The starting design is a 65-residue minibinder with two helices that lie against an Rrf2 family transcriptional regulator from unclassified Candidatus Riflebacteria. All structures here are computed, as is every judgement of whether a change strengthens, weakens or preserves binding.

Target, possibly one domain of the protein: MLSQTSVHVIRALTWLASQPADQFVGAAAIAAATGAPQNYLSKLLLQCCQAGLLESQRGAGGGVKLAMAADKITLLQIVEPVEHLSQRRSCFVGQLCCGPQPCSYHNSWTKLHSDFVEFLQSITLAALVKESEWQKASGKQAKKGGKKK

Starting binder: MKKSASELVEEPIRLFLQMLDERDEIQERFRKNPDPEEFEEAMERMMARYAIGFHALKREMKENQ

This is the structural model for those sequences.
Amino acid sequence: MLSQTSVHVIRALTWLASQPADQFVGAAAIAAATGAPQNYLSKLLLQCCQAGLLESQRGAGGGVKLAMAADKITLLQIVEPVEHLSQRRSCFVGQLCCGPQPCSYHNSWTKLHSDFVEFLQSITLAALVKESEWQKASGKQAKKGGKKK
Amino acid sequence: MKKSASELVEEPIRLFLQMLDERDEIQERFRKNPDPEEFEEAMERMMARYAIGFHALKREMKENQ
């Protein structure tokens, strides 16, 4: 399955983190900036709020903002709520690991799974923002602030 | 063509999710028809493939810094 969910949430949070930190931003503005369908994005943003990554505010001038500093938000934390990973990350081999000794592949699975998790934890939203700003400054991407297309 | 930072992190996420999906499929297959030899072979093959793929992705991302 495509991980379009993860793509949309990563792009949305990266763009949001490049905005003034004390500013609530509406889903329409985020959708326009990232090219995501607004109703779909609104659902993802709600999941991020429920996970504690975003704060929301209702009413005129409402929207979302980061609930914590971008350097404290890991890539794993971003994708975990929208990909429902918390129940899937545990290294359970089911009935094959029943009993007092681990099966022959248990340690290898645990290590591989931990390597993935540690890698995703090593990447912060702040690092993604920094890389995005470098690309805009070099002119190698479609420019954020400027031109028609 | 050079990928953006967000595009580069999408590949390890996709690989991780695929690995979890394949693990779930192997576990479900064993639950329905227990065959310890088939389970071990499937798990070993899957883990080897994803370990190789993950190492290659980490190397690619280091080269992009």

The binder's first helix runs along a hydrophobic surface formed by target Leu75, Val79, Leu85, Trp109 and Phe116, then makes polar contacts with the target loop around Arg88. Its second helix covers the target from Tyr105 to Phe119. Each step changes binder residues in the reference, meaning the best design so far.

The first step is L17F+F54Y. Leu17 rests on target Glu83, and Phe54 on target Asp115, Phe116 and Phe119. The variant shows poorer predicted binding and is set aside. Phe17 reaches target Phe116 as well as Glu83, but Tyr54 only grazes Asp115. The added hydroxyl may suit this largely aromatic patch badly, though either change could be responsible.

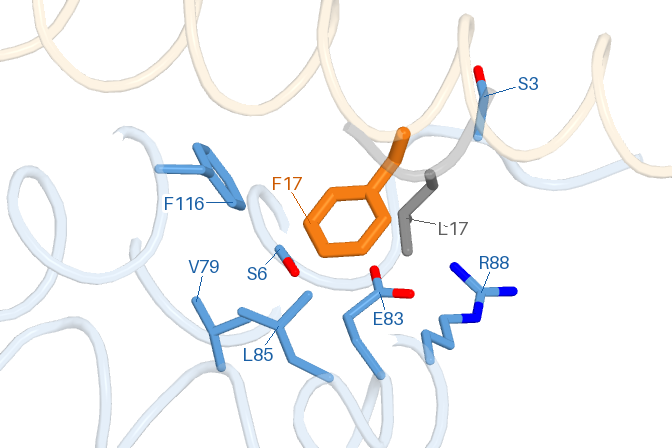
L17F beside target Glu83, Leu85 and Phe116, with the old side chain in gray, the new one in orange and target residues in blue. The close-ups each come from a single predicted structure, whose polar contacts are dashed; the text follows the consensus of the predictions, so the two can differ.

L17I alters the same neighbor of target Glu83 on its own. Carrying it, the binder is expected to attach about as firmly as before, so the reference stays. Ile17 keeps the Glu83 contact, which suggests that the site accepts either branching pattern in a side chain of this size.

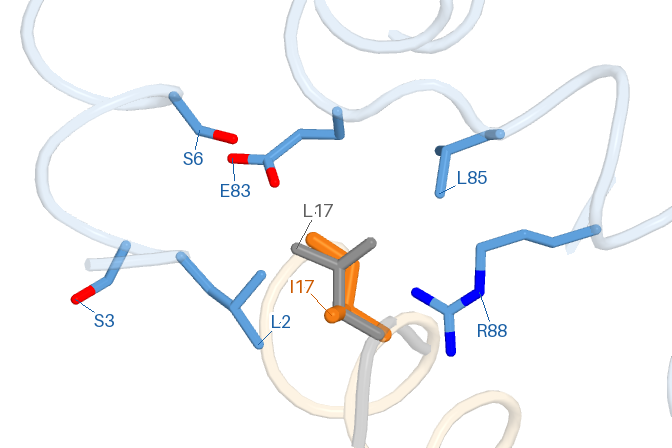
L17I near target Leu2, Glu83 and Leu85.

R14L+L17A replaces Arg14, which has no lasting target contact, and shortens Leu17 beside target Glu83. In the model, this variant engages the target less strongly than the reference does, and it is dropped. Leu14 finds target Ser3 and Val7, while Ala17 touches Ser3 and loses Glu83. A methyl group may be too small to fill position 17, although its effect is not separated from that of Leu14.

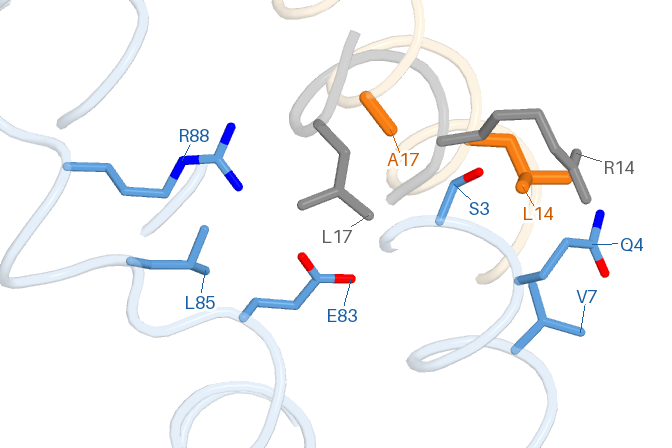
R14L+L17A with target Ser3, Val7 and Glu83.

V9F+L20R changes Val9, seated among target Leu75, Ile123 and Leu128, and Leu20, which lies against target Arg88 and Trp109. With both applied, binding should weaken sharply, so neither is kept. No reliable bound structure emerges. Phenylalanine could overfill the site at position 9, and Arg20 would bring a positive charge next to target Arg88.

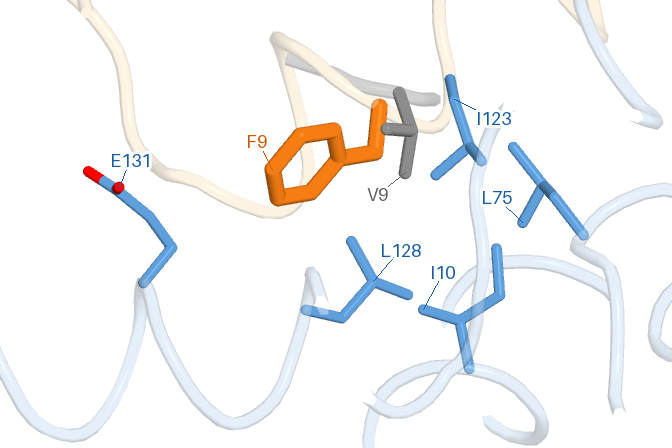
V9F laid onto the earlier design's pose, among target Leu75, Ile123 and Leu128.

In S6N+M19F, Ser6 only brushes target Arg11, whereas Met19 nestles against target Trp109, Leu112 and Phe116. The complex shows severely impaired computed binding, and the reference is unchanged. Asn6 skims target Gln135, and Phe19 keeps the methionine's partners while adding target His113. These contacts do not explain the loss, though a rigid ring might fit less comfortably than a flexible chain.

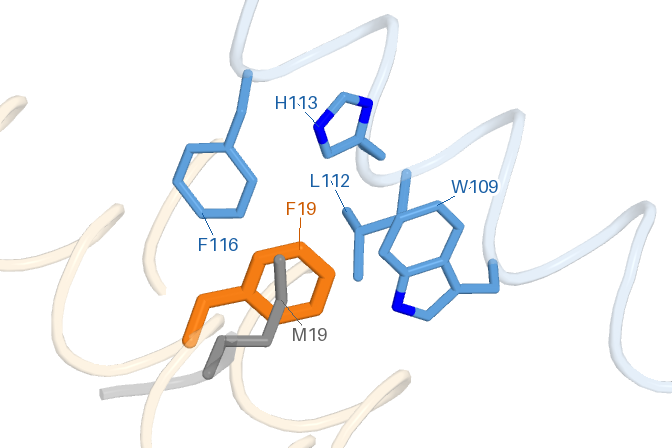
M19F against target Trp109, Leu112, His113 and Phe116.

F16M replaces a ring surrounded by target Leu85, His113, Phe116 and Leu120. This variant is a keeper, predicted to bind better, and it becomes the reference. Met16 lies against target Leu112 and Phe116, while binder Glu10 and Arg14 settle against target Arg11 and Val7, respectively. A slimmer, more flexible side chain plausibly lets the helix seat more easily, even though Met16 itself touches less of the target.

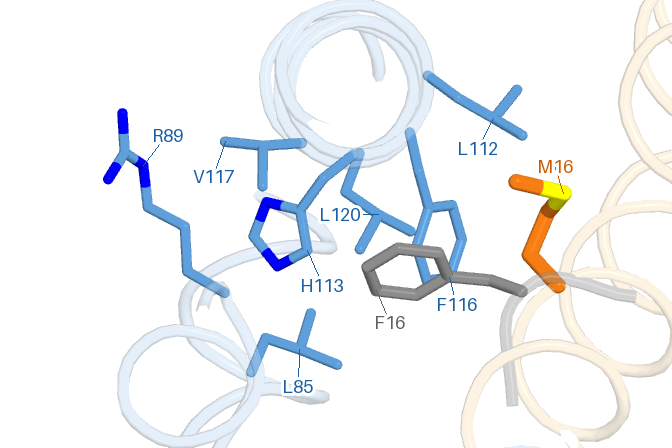
F16M among target Leu85, Leu112, His113 and Phe116.

R23L+Q27L changes two polar residues facing the target loop. Arg23 hydrogen-bonds to the backbone of target Arg88 and Ser90 and leans on Trp109, while Gln27 bonds to the backbone of target Phe92. The variant shows much poorer predicted binding and is discarded. Both leucines touch target Phe92, with Leu23 also on Trp109 and Leu27 on Leu96. Neither side chain can hydrogen-bond, and the new hydrophobic contacts apparently do not compensate.

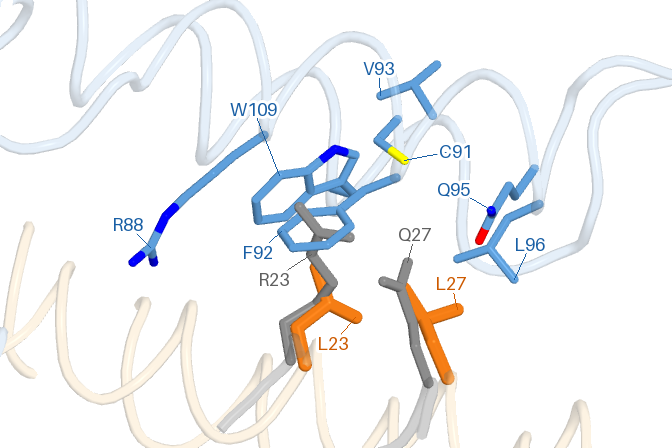
R23L+Q27L beside target Arg88, Phe92, Leu96 and Trp109.

R14M removes an arginine that now touches target Gln4 and Val7 and sits near the like charge of target Arg11. The binder is expected to hold on about equally well, and Arg14 is retained. Met14 keeps only the Val7 contact. Any relief of repulsion seems to be small, or offset by the lost packing.

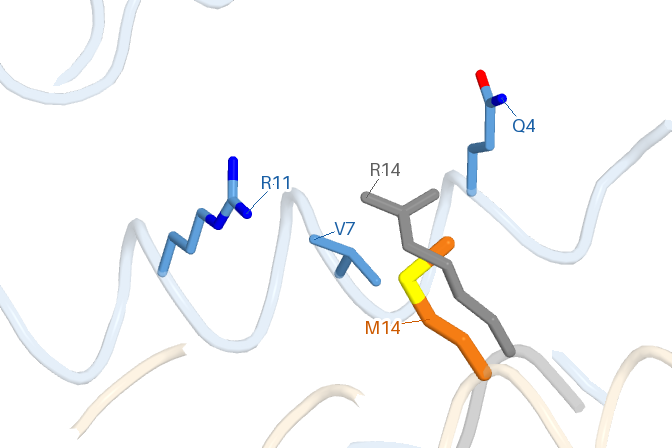
R14M near target Gln4, Val7 and Arg11.

E10K+L20D reverses the charge of Glu10, which forms a salt bridge with target Arg11, and puts an acid in place of Leu20, against target Arg88 and Trp109. The variant is predicted to engage the target far less strongly than the reference and is rejected. The model finds no dependable placement for it. Lys10 may repel target Arg11, and Asp20 gives up hydrophobic cover of Trp109. Both charges tried at position 20 accompany large losses, though always with a second change.

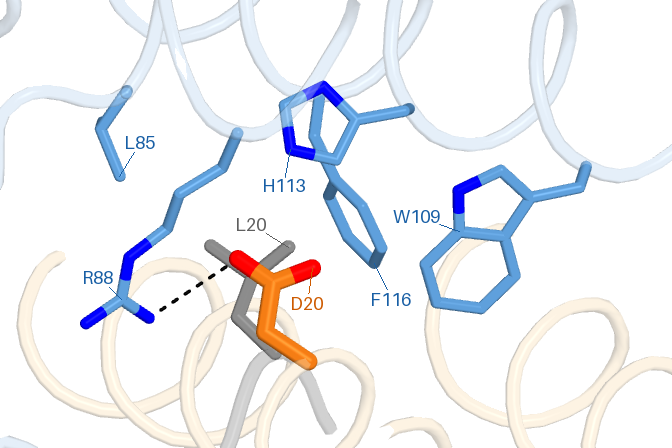
L20D near target Leu85, Arg88 and Trp109.

V9A+L17I trims Val9, among target Leu75, Ile123 and Leu128, and revisits Leu17, now touching target Glu83 and Phe116. With this pair, binding should strengthen, and both changes enter the reference. Ala9 keeps Leu75 and Leu128, Ile17 reaches target Met1 and Leu2 alongside Glu83, and binder Ile13 regains target Val79. The smaller residue at position 9 may let the helix sit closer. L17I alone made little difference earlier, but that was before F16M, so the credit cannot be assigned cleanly.

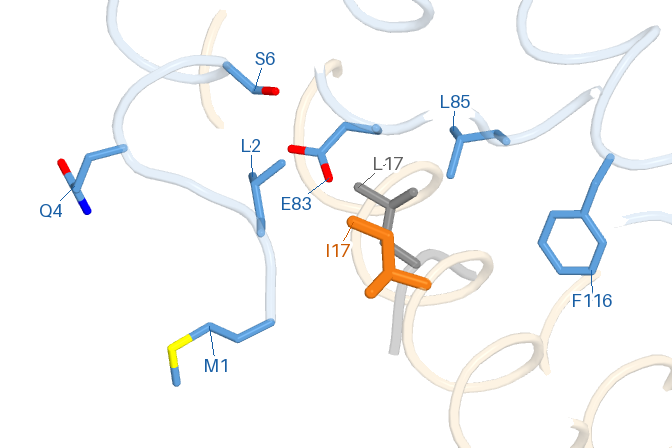
L17I with target Met1, Leu2 and Glu83.

L15I+R23Y alters Leu15, which touches target Phe116, and Arg23, with its bonds to the backbone of target Arg88 and Ser90. The modelled complex shows greatly impaired binding, so the pair is dropped. Ile15 has no steady partner, and Tyr23 lies against target Cys91 and Trp109 without those hydrogen bonds. Their loss is shared with the Leu23 variant and is a likely cause, though Ile15 may contribute.

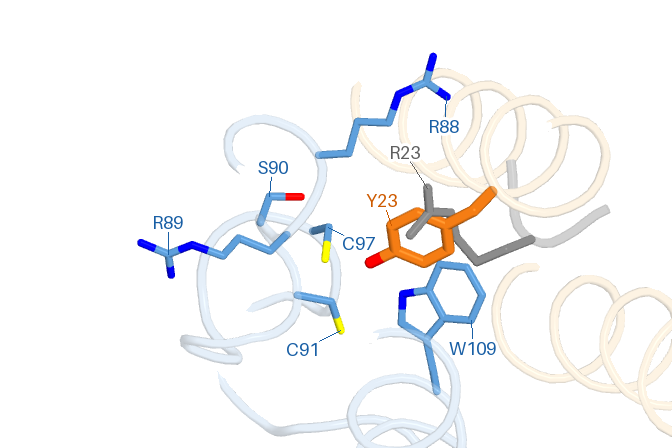
R23Y beside target Arg88, Ser90, Cys91 and Trp109.

M46I changes a second-helix residue that rests on target Trp109. This one is a drop, with much worse predicted binding. Ile46 touches target Phe92 instead, as binder Met19 and Arg23 now also do, while binder Met16 loses target Leu85. Isoleucine, shorter and branched near the backbone, probably cannot reach the tryptophan as methionine does, and the surrounding contacts rearrange.

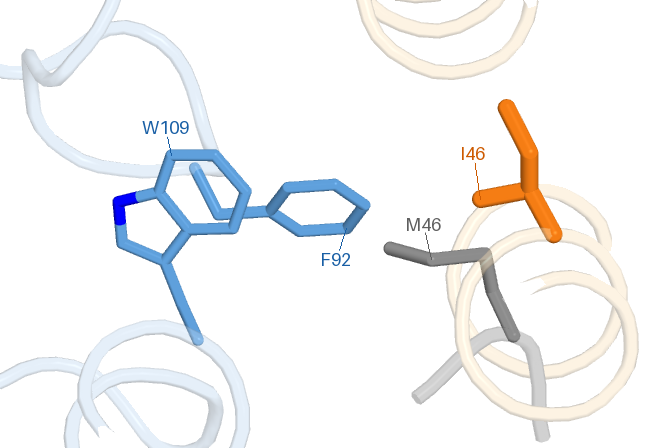
M46I with target Phe92 and Trp109.

S6P+R14L replaces Ser6, still scarcely touching target Arg11, and Arg14, now against target Leu2. The variant shows far poorer computed binding and is not kept. Pro6 meets target Ser132 and Leu14 meets target Val7, but binder Ala9 loses target Leu75. Proline may disturb the start of the helix, although Leu14 also appeared in an earlier weakened variant and cannot be excluded.

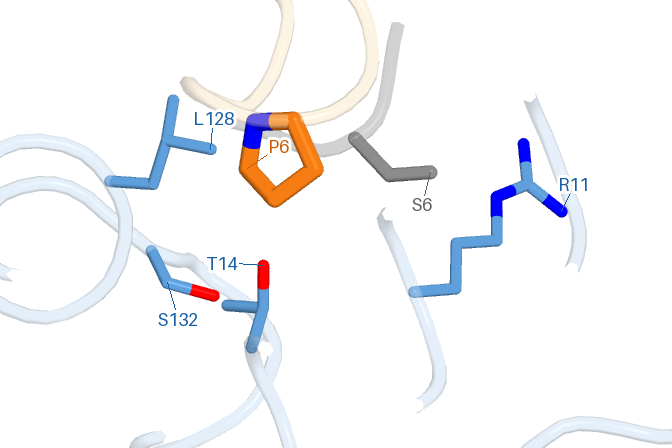
S6P near target Arg11, Leu128 and Ser132.

S6D+M16K introduces charges at the peripheral Ser6, near target Arg11, and at Met16, which now lies among target Leu85, His113 and Phe116. Carrying both, the binder is expected to attach much less firmly, and the reference stands. No trustworthy bound arrangement is found. Burying a lysine in this mostly hydrophobic site is the likelier problem, although Asp6 is untested alone.

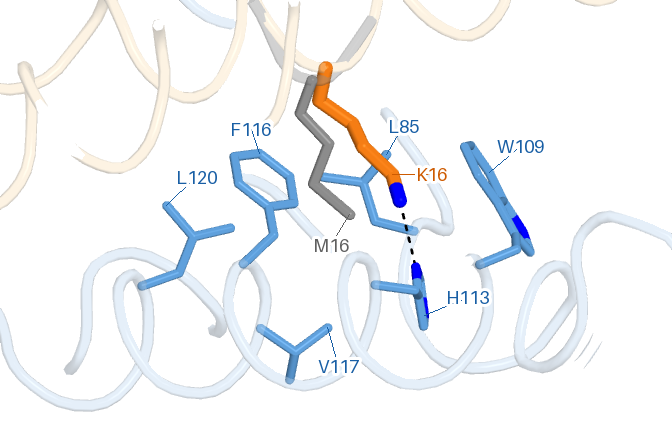
M16K among target Leu85, His113, Phe116 and Leu120.

I13Y enlarges a residue tucked between target Leu2, Leu75 and Val79. By prediction, the variant engages the target far more weakly than the reference, so Ile13 stays. Its position on the target cannot be modelled with any certainty. A bulky ring ending in a hydroxyl probably does not fit this compact aliphatic site.

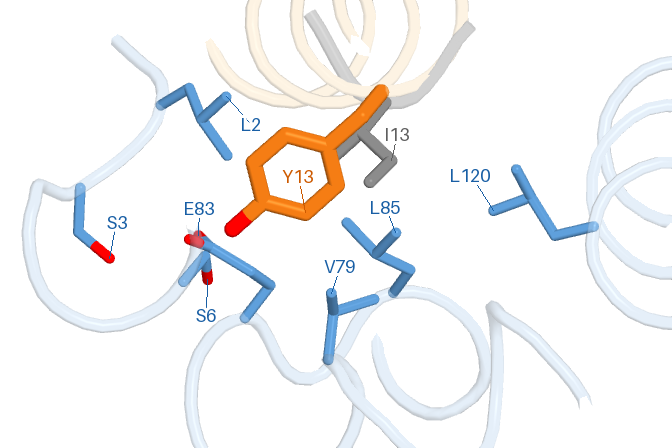
I13Y laid onto the earlier design's pose, near target Leu2, Val79 and Leu85.

E38A+F54L changes Glu38, which has no regular target contact, and Phe54, against target Asp115, Phe116 and Phe119. When these are applied, binding should strengthen, and the variant becomes the reference. Ala38 also stays clear of the target. Leu54 keeps the ring's partners, and binder Tyr50 and Met43 gain target Phe116 and Tyr105, respectively. The smaller leucine may let the second helix settle closer, while alanine could help by favoring helical structure.

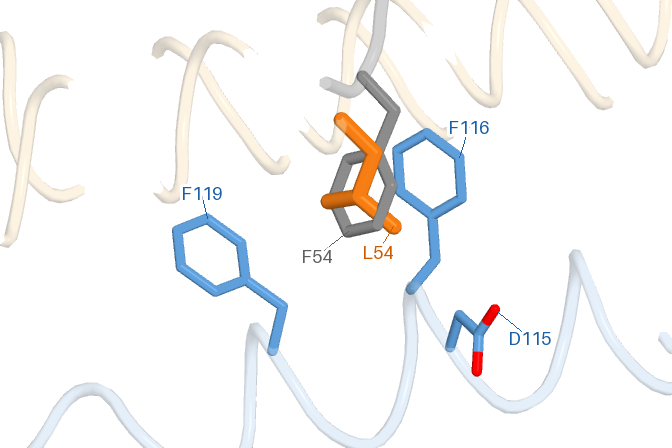
F54L against target Asp115, Phe116 and Phe119.

D21K reverses the charge of a residue that forms a salt bridge with target Arg88 and a hydrogen bond to the backbone of target Met1. The complex shows heavily impaired predicted binding, and Asp21 is retained. Lys21 makes no lasting contact with the target. The loss most likely comes from breaking those interactions and placing a positive charge near the arginine.

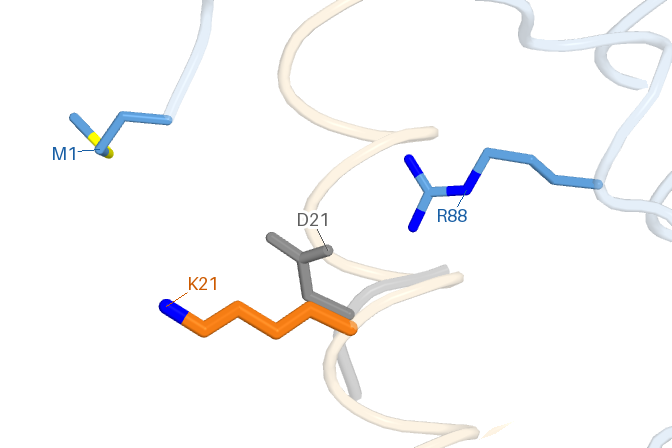
D21K with target Met1 and Arg88.

E10A shortens Glu10, which now rests on target Leu2 with no salt bridge to target Arg11. The prediction is no real gain or loss, so the reference stays. Ala10 touches target Val7, and nearby contacts shuffle, with binder Ile13 trading target Leu2 for Leu120. The acid appears dispensable in this design.

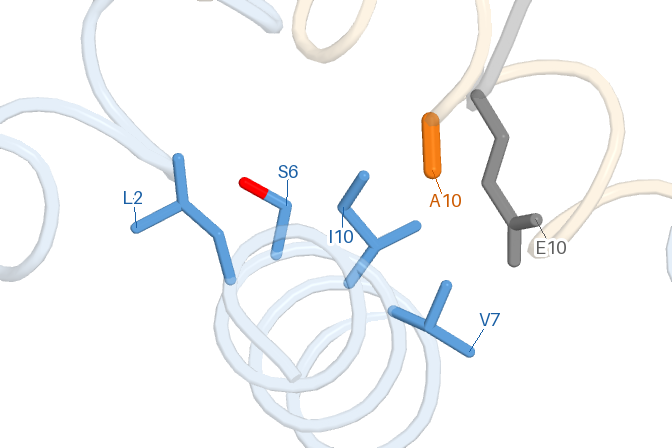
E10A near target Leu2, Val7 and Ile10.

The best design carries V9A+F16M+L17I+E38A+F54L. It is predicted to bind far better than the starting design, and its interface is modelled with confidence.

Final binder: MKKSASELAEEPIRLMIQMLDERDEIQERFRKNPDPEAFEEAMERMMARYAIGLHALKREMKENQ

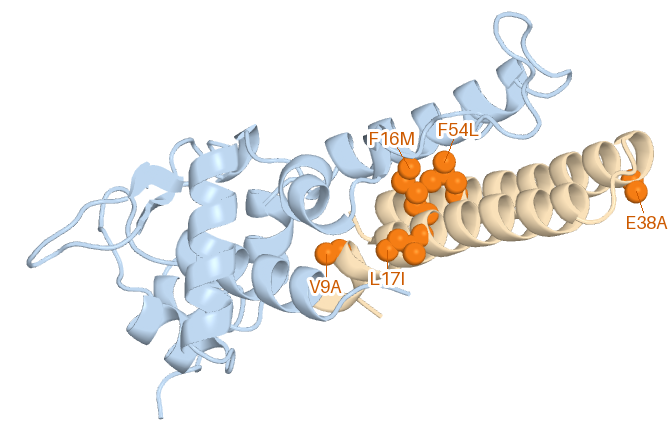
The whole final complex, with the target in pale blue, the binder in pale orange and the side chains that differ from the start as orange spheres.

Against this target, the predictions favor hydrophobic side chains of modest size along the first helix: Ala9 by target Leu75 and Leu128, Ile13 by target Val79, flexible Met16 by target Phe116, and a medium aliphatic residue at position 17. Target Trp109 is covered by binder Met19, Leu20 and Met46, while target Phe116 and Phe119 take binder Leu54. At the target loop, the predictions favor polar partners, with binder Asp21 and Asp24 pairing with Arg88, and binder Arg23 and Gln27 bonding to the backbone. Positions 10 and 14 each tolerate at least one uncharged replacement.

The clearest things to avoid, each shown by a single change, are tyrosine at position 13, lysine at 21 and isoleucine at 46. Paired changes also argue, less directly, against new aromatic rings at 9 and 19, charges at 16 and 20, and giving up the hydrogen bonds of Arg23.